# Fitting an antibody Fv to a helicase helix-turn-helix domain

The site on this target, a helicase helix-turn-helix domain-containing protein from Pseudobacteroides cellulosolvens, mixed exposed hydrophobic side chains with charged residues across helices and loops. A binder had to cover the greasy parts without burying polar groups that lacked a partner. All structures and outcomes here came from computational prediction, and none was measured.

Target sequence: MKTSTIEDHLSTFVASGELKISELIEQPRLDLIVSAFKKHGTAFIQPVKEELRDDVTYGELKLVKAYLMSGRY

Starting Fv: VH: EVQLVESGGGLVQPGRSLRLSCAASGFTFSDEQMHWVRQVPGKGLEWVSGISSSGSYTGYVKSVKGRFTISRDNAKNSLYLQMNSLRAEDTALYYCVKLMDYVRADSSGDSWGQGTLVTVSS VL: DIQMTQSPSTLSASVGDRVTITCRASQSILKALAWYQQKPGKAPKFLIYKASNLARGTPSRFSGSGDGTEFSLTISSLQPDDFATYYCLERFKSPFTFGQGTKVEIK

Modelled complex:
Amino acid sequence: MKTSTIEDHLSTFVASGELKISELIEQPRLDLIVSAFKKHGTAFIQPVKEELRDDVTYGELKLVKAYLMSGRY
Amino acid sequence: EVQLVESGGGLVQPGRSLRLSCAASGFTFSDEQMHWVRQVPGKGLEWVSGISSSGSYTGYVKSVKGRFTISRDNAKNSLYLQMNSLRAEDTALYYCVKLMDYVRADSSGDSWGQGTLVTVSS
Amino acid sequence: DIQMTQSPSTLSASVGDRVTITCRASQSILKALAWYQQKPGKAPKFLIYKASNLARGTPSRFSGSGDGTEFSLTISSLQPDDFATYYCLERFKSPFTFGQGTKVEIK
Repeated sequence: MKTSTIEDHLSTFVASGELKISELIEQPRLDLIVSAFKKHGTAFIQPVKEELRDDVTYGELKLVKAYLMSGRY
Repeated sequence: EVQLVESGGGLVQPGRSLRLSCAASGFTFSDEQMHWVRQVPGKGLEWVSGISSSGSYTGYVKSVKGRFTISRDNAKNSLYLQMNSLRAEDTALYYCVKLMDYVRADSSGDSWGQGTLVTVSS
Repeated sequence: DIQMTQSPSTLSASVGDRVTITCRASQSILKALAWYQQKPGKAPKFLIYKASNLARGTPSRFSGSGDGTEFSLTISSLQPDDFATYYCLERFKSPFTFGQGTKVEIK
């Protein structure tokens, strides 16, 4: 199973609410990523990655994007 | 009232270039991501390209990547599409589109221009 | 890239009919789906966002539903103004993908 497939499954569970984002990402880190998405929007993930650099992973960004787009937050 | 007015379309030969423009008004242009969508007359819609609010990031459909360049001038409330190496299959009506962002609290609804026709033919 | 499959391609109906149009995504797009109406010679008109929210000015006879991969647009009682072509658009990730369109024609 590829890493991207695992991340896609976790994103689905976060979006559905079956898995709480707070159990995967500590609150200060979540706040940082959420703020960057609210600044840049969700159409392009790369501006968020470039702003936050090595502080975050693409996997974390996928999870937070799914969380935000789900509207469960 | 949101208005999006496209210009720059015309008849050109294959391999040539065109530059499309879109003048925007009635909203804060620099806050919004902008897009180009095209439609072959009598056919369906195809998303072509998008650009972030700052202009720092762009996206393209595979068939135009490397040939088309989206850009914006936020001081002039203008969106552009530079189309190089045009092909017959690029023949379409090109719409300037503001798309709602589903995450931003202040993002407004979608708006479309009336389109500018590009015909690529001998 | 995400594939969007819209059906039917053409739908013949009478004024007053209940009509339903569907879109299927090749992968989950959550509720990130928009619907547009287009009449010949006109730009597409924004109808529905986030699968089920009516855009400003959309008549209440329109409704949308779906989550994940399966989505529908329903017109509860078709009016003369509703004969048009309808498109779905996934808004989940770039490059964004339209469905092929559904032409609703008078019977």

Numbering runs sequentially along each chain, not by an antibody scheme. Each variant was made from, and compared with, the best design so far, called the template.

## Heavy-chain G59F and V103F

Heavy-chain G59F with V103F was expected to reduce affinity. In the template, G59 in CDR-H2 grazed target F44, while V103 in CDR-H3 rested against target K38, T42 and L68. The variant could not be placed reliably. Either aromatic ring may have been too bulky, and the starting design remained the template.

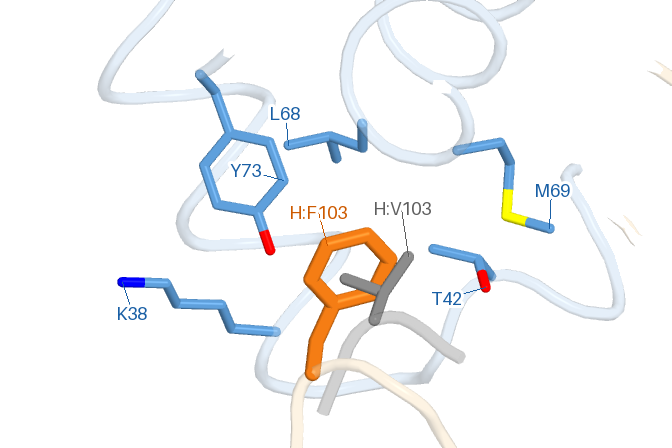
Heavy-chain V103F with target K38, T42, L68, M69 and Y73; close-ups show the old side chain in gray, the new in orange and the target in blue. Here and below, any dashes link polar atoms that lie close in one sampled model; some don't hold up in repeat predictions, and the text doesn't count them.

## Light-chain F92I and S94P

Light-chain F92I and S94P, both in CDR-L3, left predicted affinity about the same and were not kept. F92 had hydrogen-bonded to target K65 through its backbone, as isoleucine also could, and S94 had only brushed target A43 and F44. The variant's pose was uncertain, so whether these contacts survived was unknown.

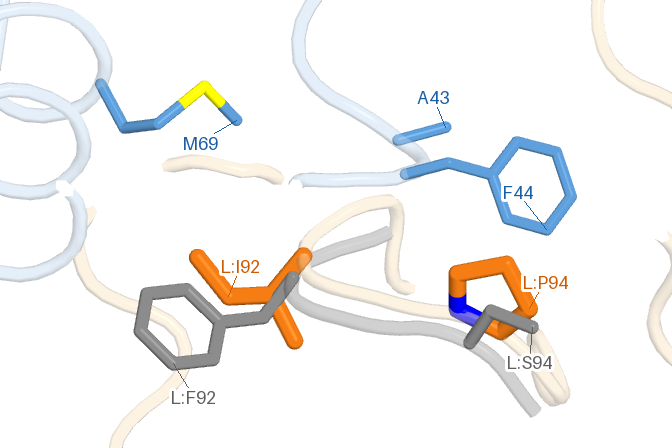
Light-chain F92I and S94P with target A43, F44 and M69.

## Heavy-chain G50S and S52A

The predicted effect of heavy-chain G50S with S52A was negative, and both were dropped. In CDR-H2, G50 had skimmed target F44 and S52 had leaned on it. No dependable pose emerged, leaving added bulk at G50 and the lost hydroxyl at S52 as possible causes.

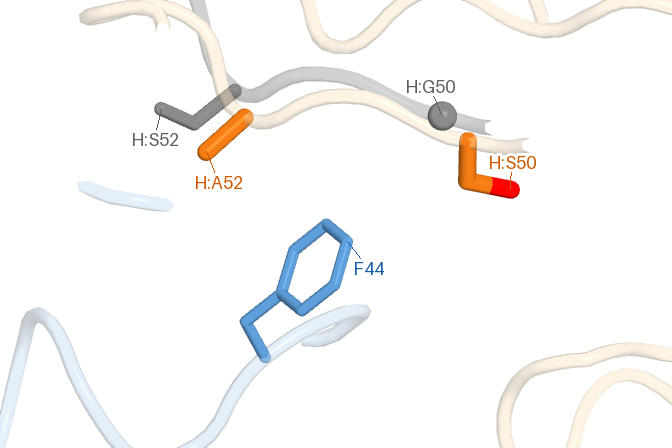
Heavy-chain S52A and G50S with target F44.

## Heavy-chain Y57N

Heavy-chain Y57N alone was expected to reduce affinity, so tyrosine stayed. This CDR-H2 residue had spread over target F44, Q46, P47 and E50. The variant's placement was unresolved, but a short, polar amide probably could not replace a broad ring against phenylalanine and proline.

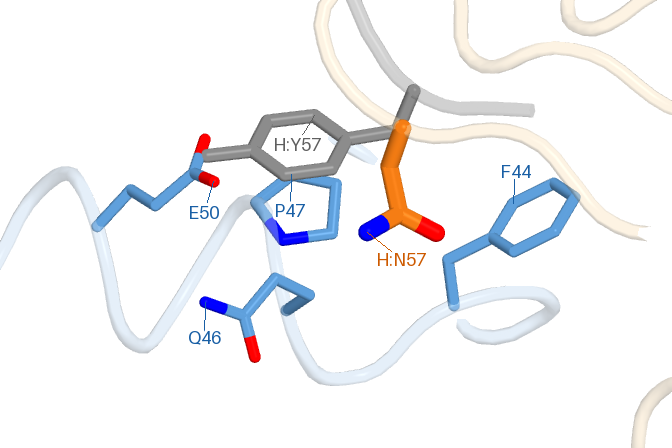
Heavy-chain Y57N with target F44, Q46, P47 and E50.

## Heavy-chain G50Y and V103T

For heavy-chain G50Y with V103T, the predicted effect was negative, and the template stood. There was no trustworthy pose to interpret. Tyrosine might have crowded target F44, which glycine had scarcely met, or threonine's hydroxyl might have been a poor substitute for a valine methyl near target L68.

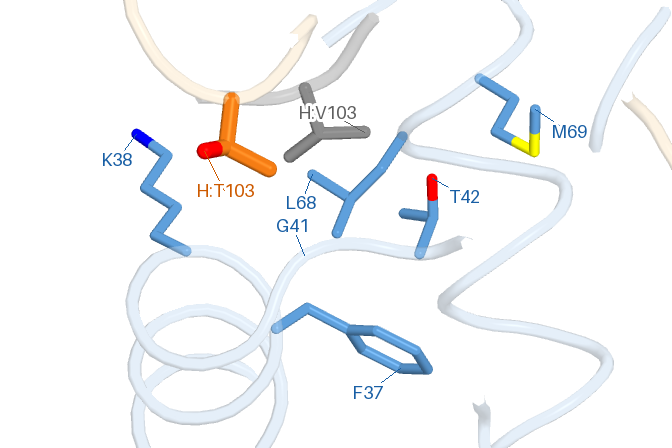
Heavy-chain V103T, with the variant laid onto the template's pose, near target F37, K38, G41, T42, L68 and M69.

## Heavy-chain R104K

Heavy-chain R104K was expected to enhance affinity and became the template. Arginine at this CDR-H3 position had made only glancing contact with target K38, whereas lysine settled against target K39 and G41. With the charge unchanged, the slimmer side chain probably fitted this helix end better.

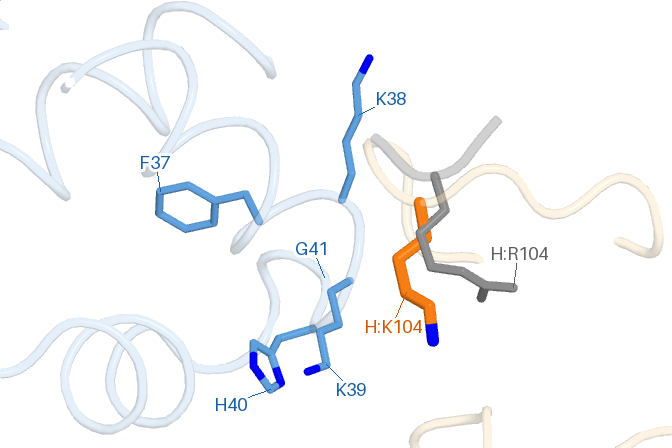
Heavy-chain R104K with target F37, K38, K39, H40 and G41.

## Light-chain L30G and K31R

Light-chain L30G and K31R, in CDR-L1, had a positive predicted effect and were carried forward. Leucine had pressed on target A15, A66 and M69; glycine only brushed A15, M69 and S70. K31 had lacked a stable contact, but R31 formed a backbone-to-backbone hydrogen bond with target M69.

Heavy-chain Y102 and light-chain A32 also came to rest on M69. Light-chain F92 reached target A15, while light-chain F96 lost target A43. Removing the leucine may have let the loop approach more closely, though neither mutation was tested alone.

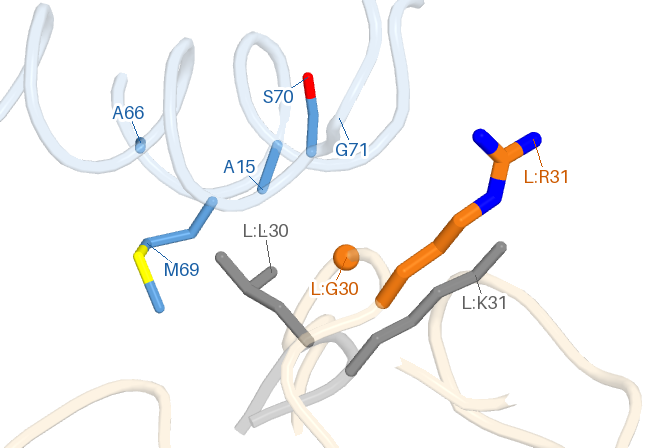
Light-chain L30G and K31R with target A15, A66, M69, S70 and G71.

## Heavy-chain I51W and light-chain A32V

Heavy-chain I51W with light-chain A32V was expected to reduce affinity and was set aside. In CDR-H2, tryptophan stayed as marginal to target F44 as isoleucine had been. In CDR-L1, alanine's snug contact with target M69 gave way to light valine contacts with target M69, S70 and G71. Heavy-chain Y102 lost M69 too, and heavy-chain Y57 lost a hydrogen bond to target E50. The branched valine may have pushed the surfaces apart.

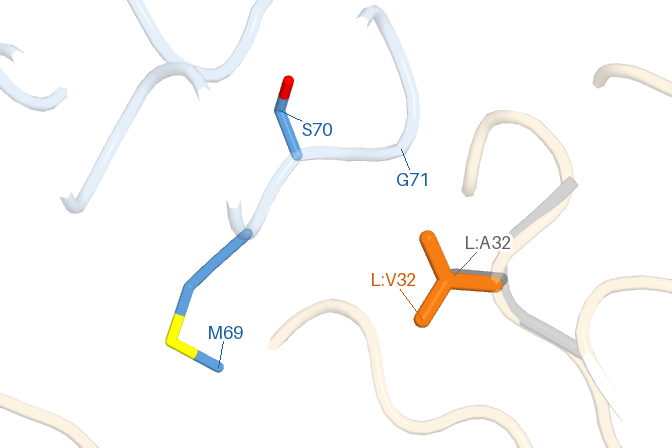
Light-chain A32V, with the template laid onto the new pose, near target M69, S70 and G71.

## Heavy-chain S52R and light-chain A32I

Combining heavy-chain S52R with light-chain A32I had a strongly negative predicted effect, and neither was retained. The small original residues had sat against target F44 and M69, respectively. No reliable pose was found, but crowding at either hydrophobic contact was plausible, and would fit the earlier A32V variant.

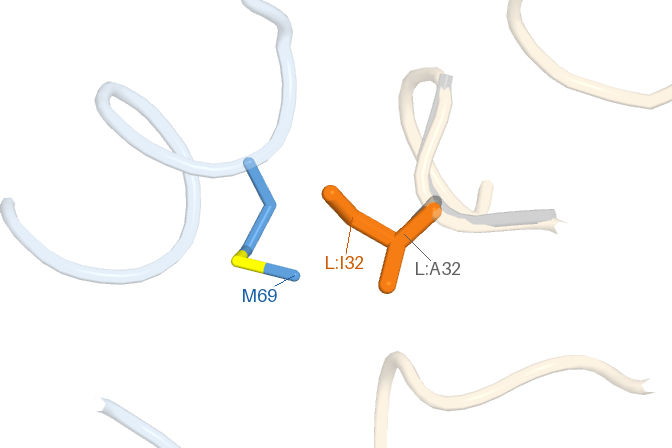
Light-chain A32I, with the variant laid onto the template's pose, beside target M69.

## Heavy-chain Q33N and Y102F

Heavy-chain Q33N with Y102F was expected to enhance affinity, giving a new template. In CDR-H1, glutamine had lain against target A43; the shorter asparagine hydrogen-bonded to the backbone of target H40 and met target F44. In CDR-H3, F102 gave up tyrosine's packing on target M69 and just reached target Y73.

Heavy-chain S56 took over from Y57 in hydrogen-bonding to target E50. Heavy-chain D101 gained packing on target T42, and light-chain R31 on target S70, while heavy-chain S52 and V103 lost target F44 and F37, respectively. The new polar contacts may have outweighed the losses, but credit belonged to the pair.

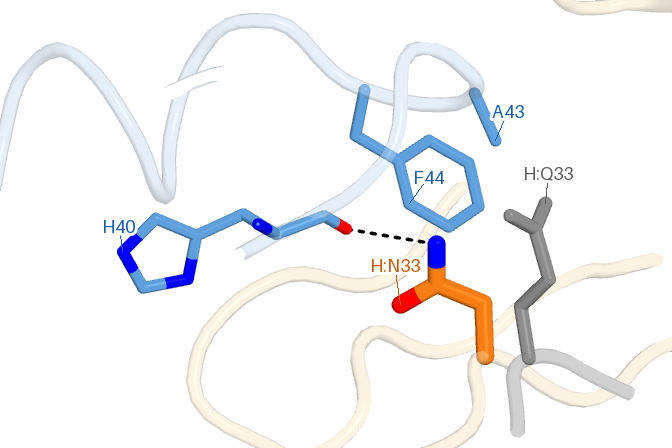
Heavy-chain Q33N with target H40, A43 and F44.

## Light-chain I29E and R31N

Light-chain I29E with R31N was expected to reduce affinity sharply and was discarded. Glutamate, like isoleucine, hardly met target M69. Asparagine kept the backbone bond to M69 but lost arginine's packing on target S70, while heavy-chain S52 regained target F44. These small shifts did not explain so large an effect; a charge replacing a hydrophobic residue might have unsettled CDR-L1.

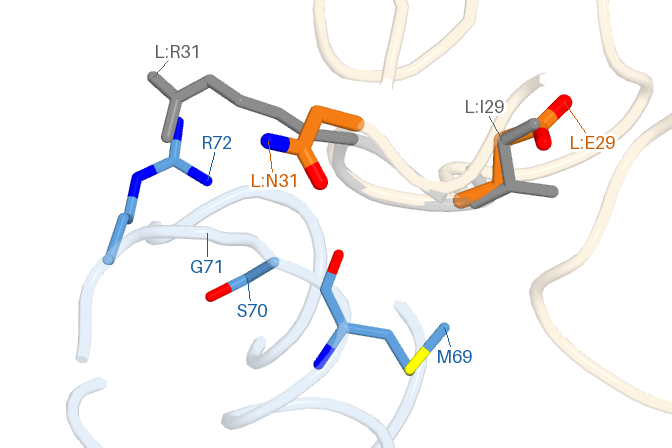
Light-chain R31N and I29E with target M69, S70, G71 and R72.

## Heavy-chain V103Y and light-chain R31K

The predicted effect was negative for heavy-chain V103Y with light-chain R31K, so the template was unchanged. Tyrosine kept valine's contacts with target T42 and L68 but exchanged target K38 for M69. Lysine preserved the backbone bond to M69 and lost target S70. Heavy-chain S52 recovered target F44, and heavy-chain D101 traded packing on T42 for a hydrogen bond to the target A43 backbone. Either the larger ring or the missing S70 contact could have been responsible.

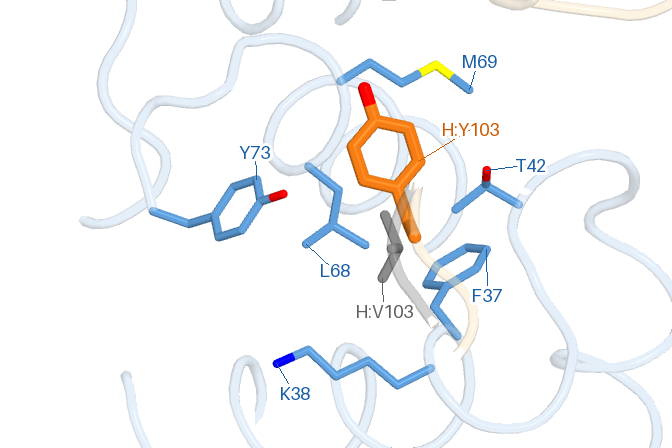
Heavy-chain V103Y with target F37, K38, T42, L68, M69 and Y73.

## Heavy-chain T58A and light-chain S94T

Heavy-chain T58A and light-chain S94T together were expected to enhance affinity, and both entered the template. CDR-H2 position 58 had no lasting target contact before or after. Serine had skimmed target A43 and F44, whereas threonine packed against F44, as heavy-chain S52 again did. The added methyl offered a plausible explanation, though T58A could have acted indirectly.

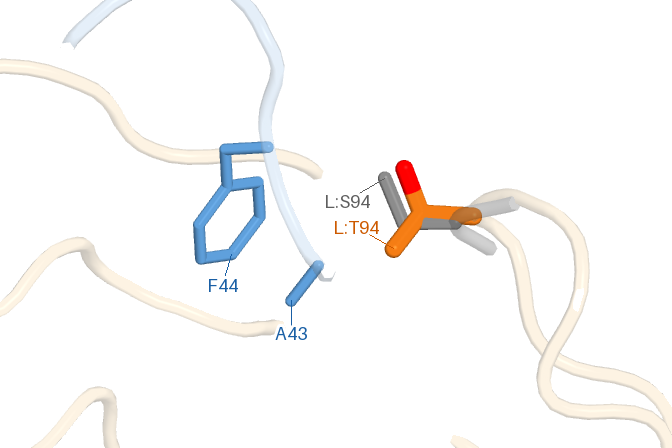
Light-chain S94T with target A43 and F44.

## Heavy-chain Y57I and light-chain S28M

Heavy-chain Y57I with light-chain S28M had a negative predicted effect and was not adopted. Isoleucine kept target F44 and Q46 and added P47. In CDR-L1, methionine lay against target T12 and S16, which serine had only grazed, and heavy-chain V103 regained target F37. However, heavy-chain N33 and S56 lost their hydrogen bonds to target H40 and E50, and light-chain F92 lost target A15. The extra packing apparently did not compensate.

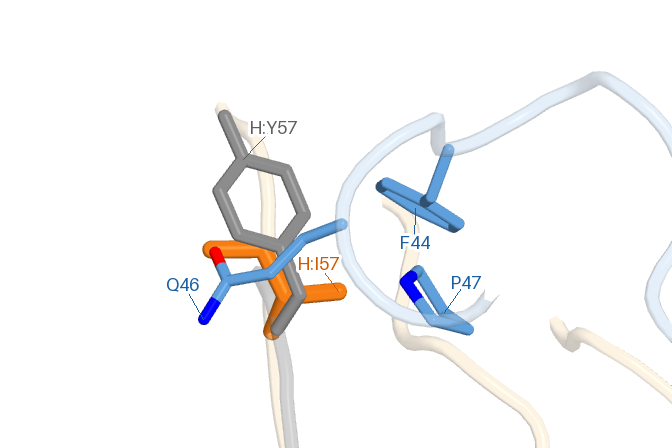
Heavy-chain Y57I with target F44, Q46 and P47.

## Heavy-chain F102W and light-chain R91K

Heavy-chain F102W with light-chain R91K was expected to enhance affinity, and both were kept. Where phenylalanine had brushed target Y73, tryptophan hydrogen-bonded to it and packed on target M69. In CDR-L3, lysine stayed as peripheral to M69 as arginine had been. Heavy-chain Y57 gained a hydrogen bond to target Q46, and heavy-chain V103 regained target F37. The indole, with both a broad face and a donor, was the likelier contributor, though it was not isolated.

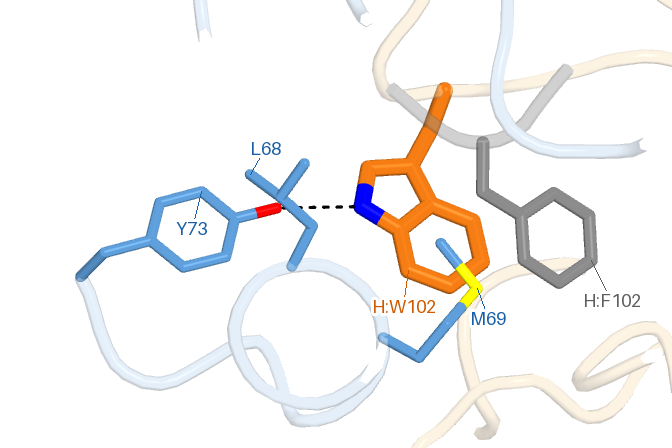
Heavy-chain F102W with target L68, M69 and Y73.

## The resulting design

That variant was the best overall, with a confidently modelled interface and much higher predicted affinity than the start. It carried heavy-chain Q33N, T58A, Y102W and R104K, and light-chain L30G, K31R, R91K and S94T.

Final Fv: VH: EVQLVESGGGLVQPGRSLRLSCAASGFTFSDENMHWVRQVPGKGLEWVSGISSSGSYAGYVKSVKGRFTISRDNAKNSLYLQMNSLRAEDTALYYCVKLMDWVKADSSGDSWGQGTLVTVSS VL: DIQMTQSPSTLSASVGDRVTITCRASQSIGRALAWYQQKPGKAPKFLIYKASNLARGTPSRFSGSGDGTEFSLTISSLQPDDFATYYCLEKFKTPFTFGQGTKVEIK

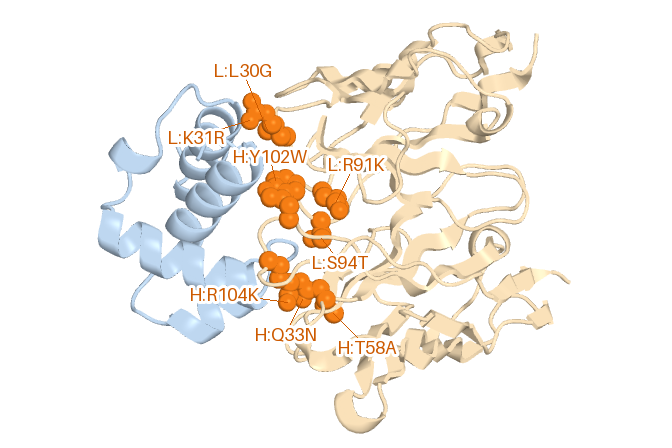
The final complex, with the target pale blue, the binder pale orange and side chains that differ from the start as orange spheres.

## What this target wants from a binder

The predictions favored close coverage of target F44 and M69. Around F44, that meant an aromatic at heavy-chain Y57 and compact polar residues at heavy-chain N33 and S52 and light-chain T94. Around M69, it meant a large aromatic donor at heavy-chain W102, a small light-chain A32, and packing from light-chain F92, although a variant replacing F92 was neutral. Glycine at light-chain position 30 accompanied a backbone bond from R31 to M69.

Between these patches, the models favored a modest hydrophobe at heavy-chain V103, against target F37, K38, T42 and L68, and lysine over arginine at position 104. Hydrogen bonds joined heavy-chain N33, D101 and A105 to the target backbone at H40, T42 and K38, and heavy-chain S56 to target E50. Light-chain framework D67 formed a salt bridge with target R72, perhaps offsetting the like charge of nearby light-chain R31.

The predictions argued against enlarging heavy-chain G50 or light-chain A32, replacing heavy-chain S52, Y57 or V103 or light-chain R31, and charging light-chain I29. Of these warnings, only Y57N rested on a single mutation; the others came from pairs and were less certain.